Tuning an antibody Fv against a beta-galactosidase C-terminal domain

The target is the C-terminal domain of a Paenibacillus beta-galactosidase. The site is a patch of beta strands and neighbouring loops. All structures and binding effects here come from computation, and none has been measured in a lab.

Target sequence: MQSRLPAGVTAQLRTDGDSDYVFLLNFSGAVARVELDQNGYVDVESGKVVTGQVELPVNGAYILRRNANTVQK

Starting Fv: VH: QVQLVQSGAEVRKPGASTKVSCKASGYTSLYSLTHWVRQAPGQGLEWMGIIVLLDVPATYAQKLQGRVTMTRDTSTSTVYMELSSLRSEDTAVYYCARSPYRSSYHLSIFQYWGQGTLVTVSS VL: QSVLTQPSSVSGTPGQRVTISCSGSSSNIGSNYVNWYQQLPGTAPKLLIYGNNKRPSGVPDRFSGSKSGTSASLAISGLQSEDEADYYCAALDSSLKAAVFGGGTKLTVL

Co-folded model of the target and the binder:
């Protein structure tokens, strides 16, 4: 997870042993763009893979999940 | 459909603590954003803070910083709000409120509300 | 004091249109979505309007919201006796990283 975040965006990290979670919360009042420093994240709402840059809408949030084993084939 | 059921009314003395529970049914709490809002008798709504997944750091209202702690128990789909060093002005109905996870509007919407828990602080 | 300013009360008669104002600043209403909550006597608040002007399922279209600059407005047309309640505006505040409420408006239906 990138340690530098846009102003007004917070990230909270959690693991349950099998999965890693990133909670991105956008308090900024503007659309915010966050760089992901890892592959393999999935948006828990849609089930879609999220890579590279994620765009948080105004007052939006993303909850991203990644398996502890991220080797992709 | 989400239903939030809160613990029962409490009477506390000044200086004590209270811990109010909020249990969700029909919804996994792993992804919920839970807000706590209180309302003193005859007064308006006051936001207290928000908790996200599994005891991750919450954001609290500045006036309550240092006295409020929010936690959760994922095995029971329950979140908790604990308020310490109680004073008479903490007498209020305490509500939990949740939004379903959505990528937009998620932080600002209180769609589901618990029934409220009256906490009375009297000497 | 509440961060968002609402009138303490408004009144109307059945069938009228009433409006409830909500005044804030650039850090809350000016940059963030406004939501409205209805609180009937003795009950928990209920989401009435979200995203400035959107209605959740089950809220009649006689309730409408709008936003201009740092102010928001809730309009209730075709006023009915069951609309008698307290109404709160709310928004995130980007400076506080918090949700903020208006002080509430008591609507009386005469």
């Amino acid at each position: 997870m990138q340690s530098r975040l846009p102003a007004g965006v917070t990230a909270q990290l959690r693991t349950d042993g099998d999965s890693d979670y990133v909670f991105l919360l956008n308090f900024s009042g503007a659309v915010a763009r966050v760089e992901l420093d890892q592959n393999g994240y999935v948006d828990v709402e849609s089930g879609k893979v999220v890579t590279g840059q994620v765009e948080l809408p105004v007052n939006g949030a993303y909850i991203l999940r990644r398996n502890a084993n991220t080797v992709q084939k | 459909q989400v239903q939030l059921v809160q613990s029962g009314a409490e009477v506390r003395k000044p200086g004590a603590s209270t811990k109010v529970s909020c249990k969700a049914s029909g919804y996994t709490s792993l992804y919920s954003l839970t807000h706590w809002v209180r309302q003193a008798p005859g007064q308006g709504l006051e936001w207290m803070g928000i908790i996200v997944l599994l005891d991750v750091p919450a954001t609290y209202a500045q006036k309550l910083q240092g006295r409020v702690t929010m936690t959760r128990d994922t095995s029971t789909s329950t979140v908790y709000m604990e308020l310490s060093s109680l004073r008479s002005e903490d007498t209020a109905v305490y509500y939990c409120a949740r939004s379903p996870y959505r990528s937009s509007y998620h932080l600002s919407i209180f769609q589901y509300w618990g029934q409220g828990t009256l906490v009375t602080v009297s000497s | 004091q509440s961060v968002l300013t609402q009138p303490s009360s408004v009144s109307g008669t059945p069938g009228q249109r009433v409006t409830i104002s909500c005044s804030g600043s650039s850090s809350n209403i000016g940059s963030n979505y406004v939501n409205w909550y209805q609180q009937l006597p003795g009950t928990a608040p209920k989401l009435l309007i979200y995203g400035n002007n959107k209605r959740p399922s089950g809220v009649p279209d006689r309730f409408s919201g709008s936003k201009s600059g740092t102010s928001a407005s809730l309009a209730i047309s075709g006023l009915q006796s069951e609309d008698e309640a307290d109404y709160y505006c709310a928004a995130l505040d980007s400076s506080l990283k918090a949700a903020v409420f208006g002080g509430g408006t008591k609507l009386t239906v005469l």

Numbering runs sequentially along each chain, rather than following an antibody scheme. At the start, heavy-chain L107 in CDR-H3 lies against target L25, N26, F27, N59 and G60, with a backbone hydrogen bond to N59. Each step modifies the current lead, initially this Fv, and is compared with it.

Heavy-chain Y101P with light-chain S31G/N32Y is predicted to impair binding strongly. In the lead, heavy-chain Y101 rests against target E45, while light-chain N32 hydrogen-bonds to target N59 and light-chain S31 grazes target G29. The variant has no reliable pose, so its contacts are unknown, though proline may distort CDR-H3.

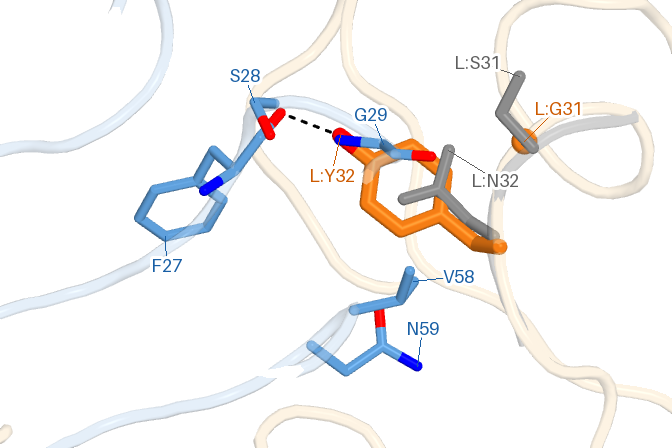
Light-chain N32Y and S31G near target F27, G29 and N59, with old side chains gray, new ones orange and target residues blue. The close-ups each come from a single predicted structure, whose polar contacts are dashed; the discussion ignores those that don't recur across predictions.

Heavy-chain L54D/V56H/S104N/L107N is predicted to impair binding severely, and its placement is uncertain. Heavy-chain V56 normally touches target R14, but the likelier problem is at heavy-chain 107, where a polar amide replaces the leucine facing greasy target L25 and F27.

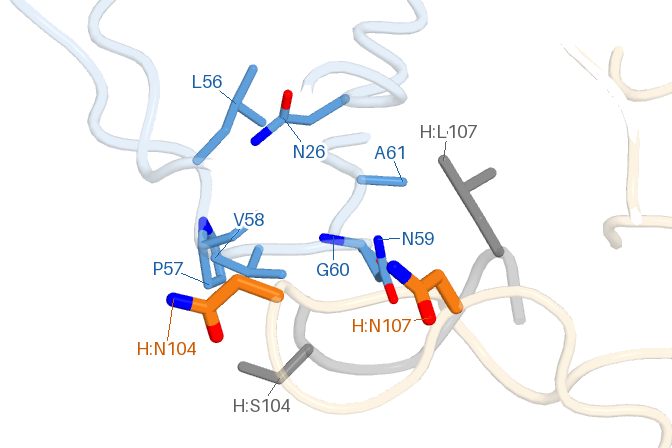
Heavy-chain L107N and S104N, overlaid on the earlier pose, near target N26, N59 and G60.

Heavy-chain L54F/V56T/R102N plus light-chain L92Y is predicted to impair binding by a wide margin. No dependable pose emerges. The variant gives up the arginine beside acidic target E45 and enlarges the leucine lying against target F27 and N59, either of which could matter.

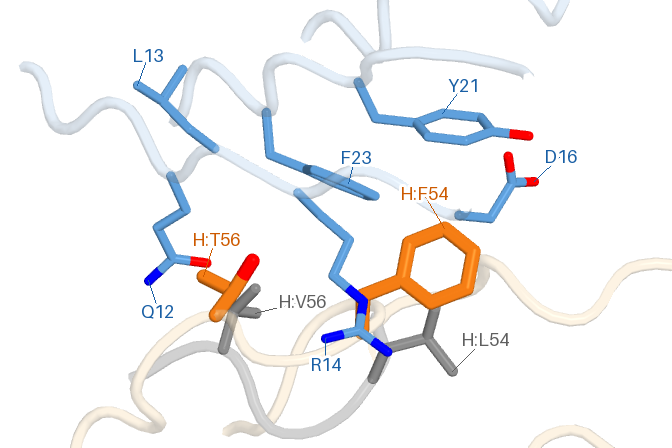
Heavy-chain V56T and L54F, overlaid on the earlier pose, near target R14, Y21 and F23.

With heavy-chain V52L/L54I and light-chain A98Q, the step is predicted to impair binding. Heavy-chain V52 in CDR-H2 sits against target F23, while the other positions contribute little contact. Leucine might crowd that ring, but the pose is too uncertain to tell.

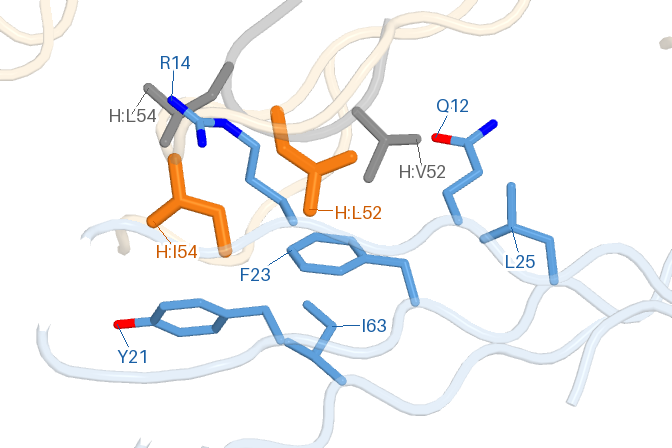
Heavy-chain V52L and L54I near target Y21, F23 and L25.

Heavy-chain L33G/L54K/Y101D is predicted to impair binding, leaving no convincing pose. Of these residues, only Y101 has a steady contact in the lead. An aspartate there would put negative charge near target E45, so repulsion is plausible, as is simple loss of the ring.

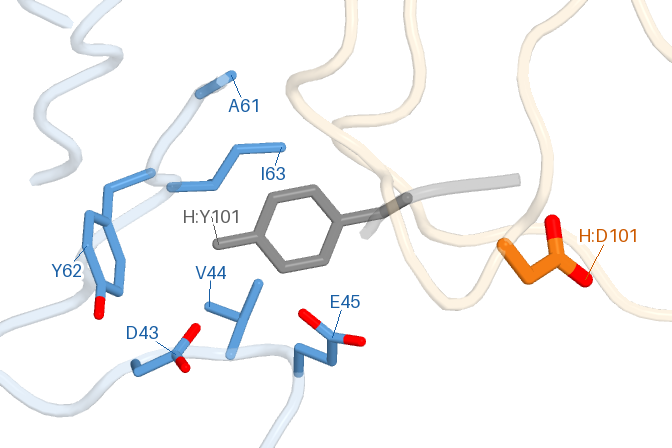
Heavy-chain Y101D, overlaid on the earlier pose, near target D43, V44 and E45.

Heavy-chain Y101I/Y105N with light-chain N32R is predicted to impair binding. The tyrosine beside target E45 and the asparagine bonded to target N59 are both replaced. Without a trustworthy pose, their effects cannot be separated.

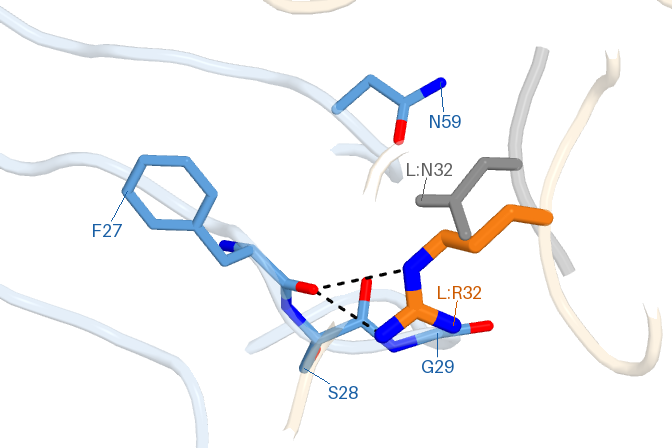
Light-chain N32R near target F27, G29 and N59.

The CDR-H3 set heavy-chain Y101L/S103R/H106F is predicted to impair binding, and its pose is unresolved. It replaces the histidine against target A61 and again removes Y101. Proline, aspartate, isoleucine and leucine have all fared badly at heavy-chain 101, which suggests the tyrosine matters, although none was tried alone.

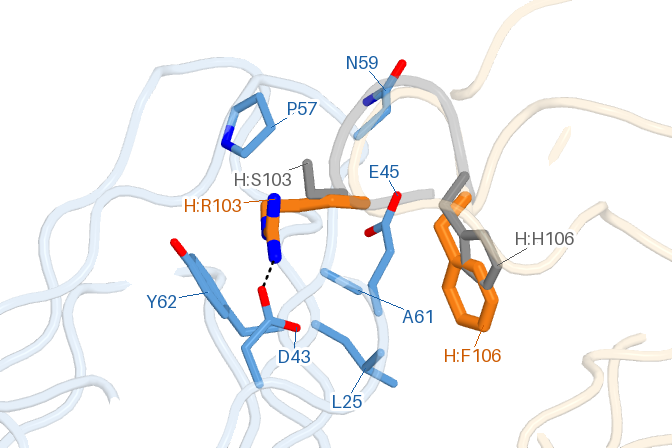
Heavy-chain S103R and H106F near target E45, A61 and Y62.

Heavy-chain Y31D/R102A with light-chain Y33L/S94D is predicted to impair binding heavily. Every residue replaced has a partner: heavy-chain Y31 covers target V44 and I63, heavy-chain R102 meets target E45, light-chain Y33 lies on target V58, and light-chain S94 bonds to the target F27 backbone. The variant cannot be placed reliably, perhaps because so much changes at once.

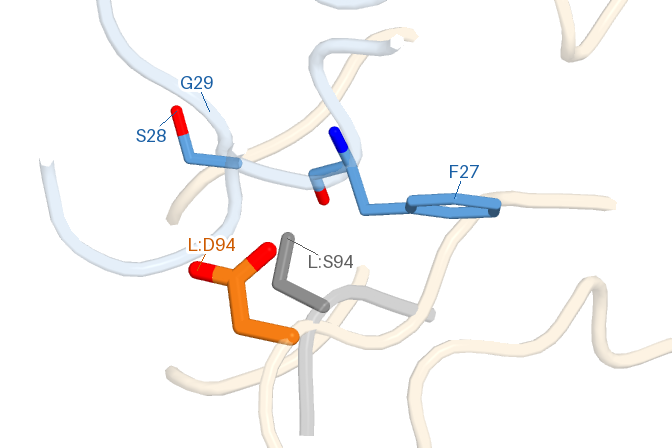
Light-chain S94D beside target F27, S28 and G29.

Heavy-chain S104D plus light-chain N32E/Y33V is predicted to impair binding sharply, again without a credible pose. It brings acids near target N59 and swaps the ring on target V58 for a small branched side chain, which probably covers less surface.

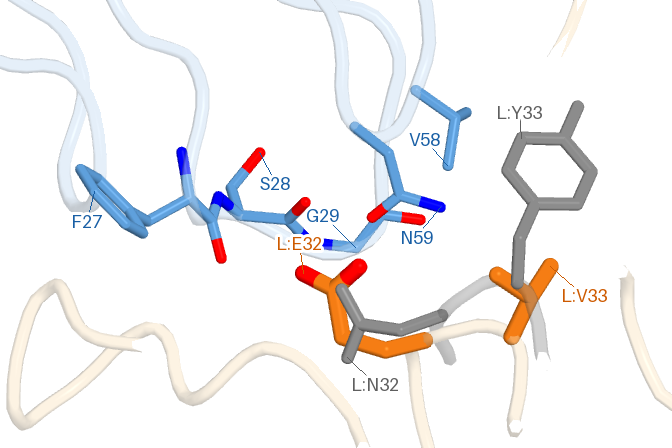
Light-chain N32E and Y33V near target F27, V58 and N59.

Heavy-chain L53I/R102H with light-chain S31W is predicted to impair binding. The new contacts are uncertain, but histidine is shorter than arginine and mostly neutral, so it is probably a poorer partner for target E45.

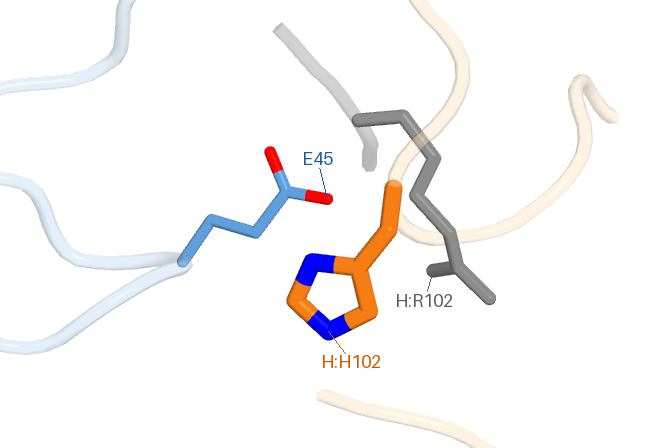
Heavy-chain R102H beside target E45.

Heavy-chain I50L/S104K/Y105G with light-chain S31G is predicted to improve binding greatly, and becomes the current lead. Heavy-chain I50 had no steady contact, whereas the leucine reaches target F23 and L25, a natural hydrophobic match. Heavy-chain K104 has no stable partner in this model, and both glycines only brush the target. Removing the heavy-chain Y105 ring might let CDR-H3 settle, but no substitution is isolated. Light-chain S31G also appeared in the first step, which shows how little a bundle says about each member.

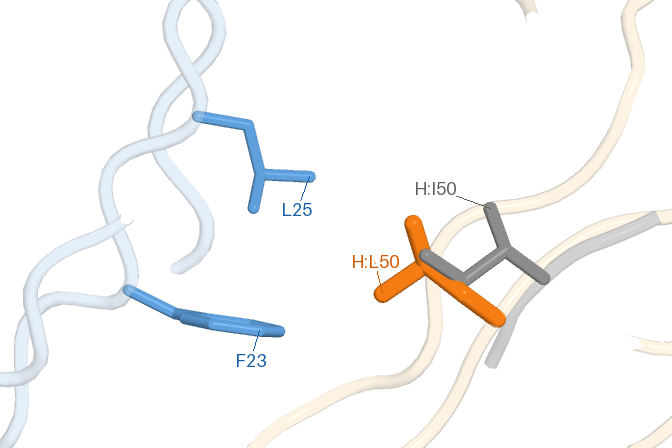
Heavy-chain I50L beside target F23 and L25.

Heavy-chain P57K/G105R with light-chain G31D/L92S is predicted to impair binding drastically, with no clear pose. Both new glycines acquire charged side chains, and the leucine against target F27 and N59 shrinks to serine. Lysine also replaces a proline lying on target Q12, L13 and R14, where it could repel the arginine.

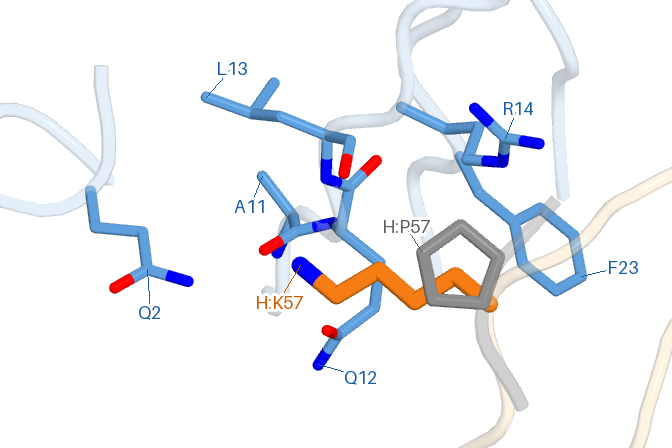
Heavy-chain P57K, overlaid on the earlier pose, near target Q12, L13 and R14.

Heavy-chain S99T/L107F with light-chain N32F is predicted to improve binding, and all three substitutions are carried forward. Heavy-chain F107 keeps the leucine's contacts, including the backbone bond to target N59, and extends to target A61. Light-chain F32 trades a hydrogen bond to target N59 for packing against target F27 and G29, while heavy-chain T99 has no steady contact. Elsewhere, heavy-chain Y101 now lies along target A61 and Y62 and bonds to the target I63 backbone, though some CDR-H1 and CDR-H2 contacts fade. Fuller aromatic coverage around target F27 is a reasonable explanation.

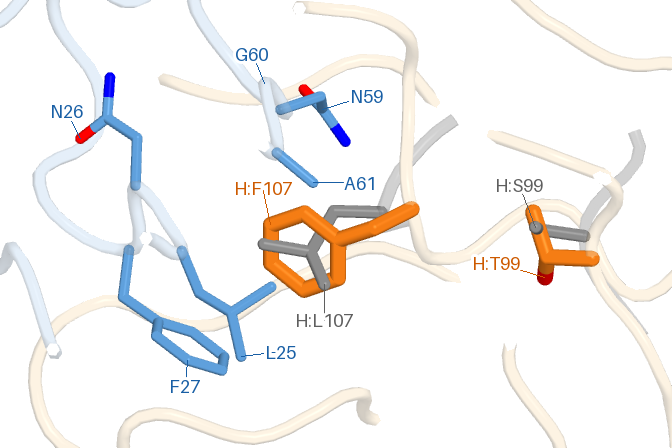
Heavy-chain L107F and S99T, with target L25, F27, N59 and A61.

Heavy-chain D55E/Y101S/F107L with light-chain G31S is predicted to impair binding substantially. Heavy-chain S101 loses the tyrosine's hold on target A61, Y62 and I63, and heavy-chain L107 no longer reaches target L25, N26 or G60. Heavy-chain E55 keeps a salt bridge to target R14 but loses the aspartate's other contacts there. Heavy-chain S103 also loses its hydrogen bonds to target D43 and E45. Light-chain S31 gains contact with target G29, apparently too little to offset a loosened CDR-H3.

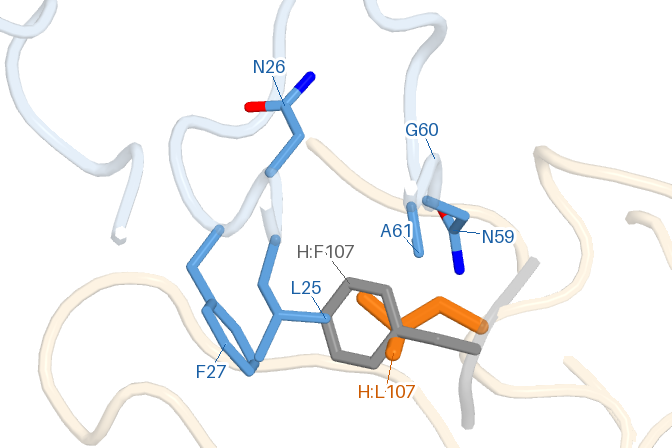
Heavy-chain F107L among target L25, N26, F27 and N59.

Heavy-chain H106L with light-chain S94N/A98M is predicted to impair binding. Heavy-chain L106 still touches target N59, and light-chain M98, like the alanine, only skims target F27. Light-chain N94 exchanges packing on target S28 for a bond to the target F27 backbone, and heavy-chain F107 slips off target N26. These modest shifts do not clearly explain the result.

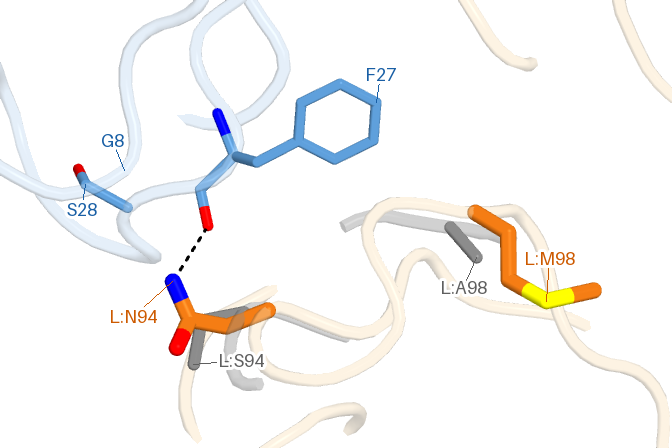
Light-chain S94N and A98M near target G8, F27 and S28.

Heavy-chain S32D/P57A/S108D is predicted to improve binding, giving a new lead. Where heavy-chain S108 only grazed target N59, the aspartate hydrogen-bonds to it, and a carboxylate is a good acceptor for an asparagine amide. Heavy-chain A57 retains the proline's contact with target Q12, and heavy-chain D32 has no steady partner. The new bond may account for the gain, but it was not tested separately.

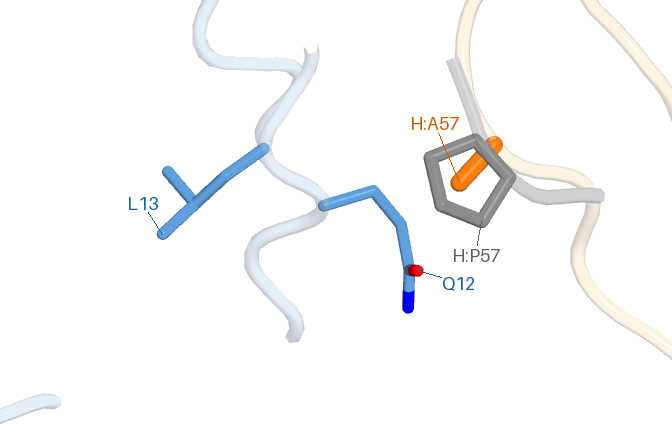
Heavy-chain P57A beside target Q12 and L13.

Heavy-chain V52S with light-chain F32Y/A98V is predicted to impair binding. Light-chain Y32 keeps the phenylalanine's packing and adds hydrogen bonds to the backbone of target F27 and G29, while light-chain V98 remains marginal. Heavy-chain S52, however, largely loses touch with target F23. That lost hydrophobic contact may outweigh the new bonds, and the earlier result with leucine also fits a preference for valine's size.

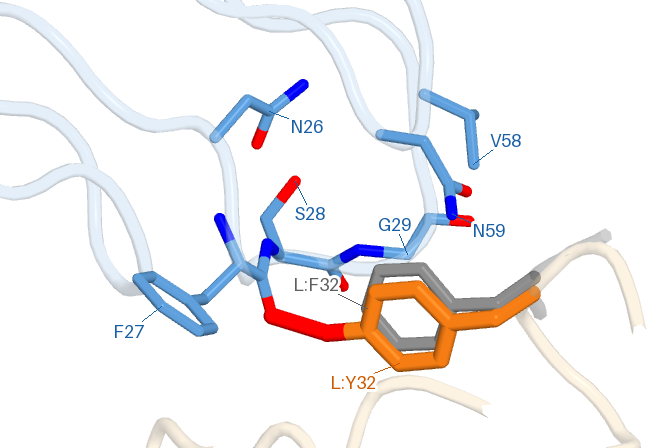
Light-chain F32Y near target F27, G29 and N59.

The best design carries heavy-chain S32D/I50L/P57A/S99T/S104K/Y105G/L107F/S108D and light-chain S31G/N32F. It is predicted to improve binding greatly over the start, with a confidently modelled interface.

Final Fv: VH: QVQLVQSGAEVRKPGASTKVSCKASGYTSLYDLTHWVRQAPGQGLEWMGLIVLLDVAATYAQKLQGRVTMTRDTSTSTVYMELSSLRSEDTAVYYCARTPYRSKGHFDIFQYWGQGTLVTVSS VL: QSVLTQPSSVSGTPGQRVTISCSGSSSNIGGFYVNWYQQLPGTAPKLLIYGNNKRPSGVPDRFSGSKSGTSASLAISGLQSEDEADYYCAALDSSLKAAVFGGGTKLTVL

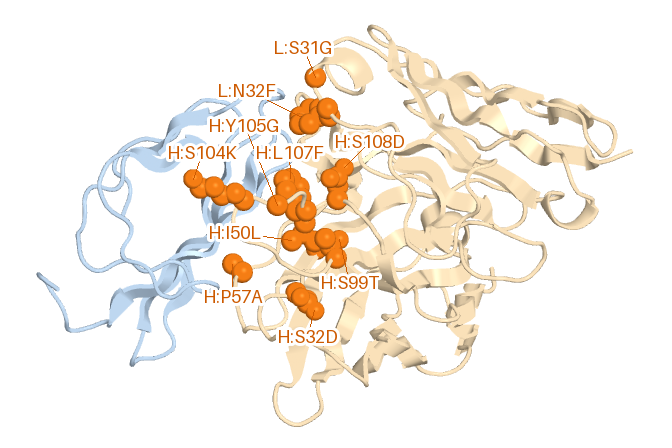
The final complex, with the target pale blue, the binder pale orange and side chains that differ from the start as orange spheres.

The predictions favor aromatic coverage around target L25, F27 and N59, supplied by heavy-chain F107 and light-chain F32 and flanked by light-chain Y33 and L92. Target N59 also takes hydrogen bonds from heavy-chain D108 and the heavy-chain F107 backbone. Target F23 suits aliphatic side chains, here heavy-chain L33, L50 and V52.

Along target A61, Y62 and I63, the models favor tyrosine at heavy-chain 101. In the final complex, heavy-chain K104 and G105 also make backbone bonds to target A61. The acidic edge suits positive charge and hydrogen-bond donors: heavy-chain R102 forms a salt bridge with target E45, and heavy-chain S103 bonds to target D43 and E45.

The predictions argue against replacing heavy-chain Y101 or R102, shrinking light-chain Y33, or putting small polar residues at heavy-chain 52 or 107. An added hydrogen bond is not always enough to make up for lost packing. Since every step bundles several substitutions, these preferences remain inferences.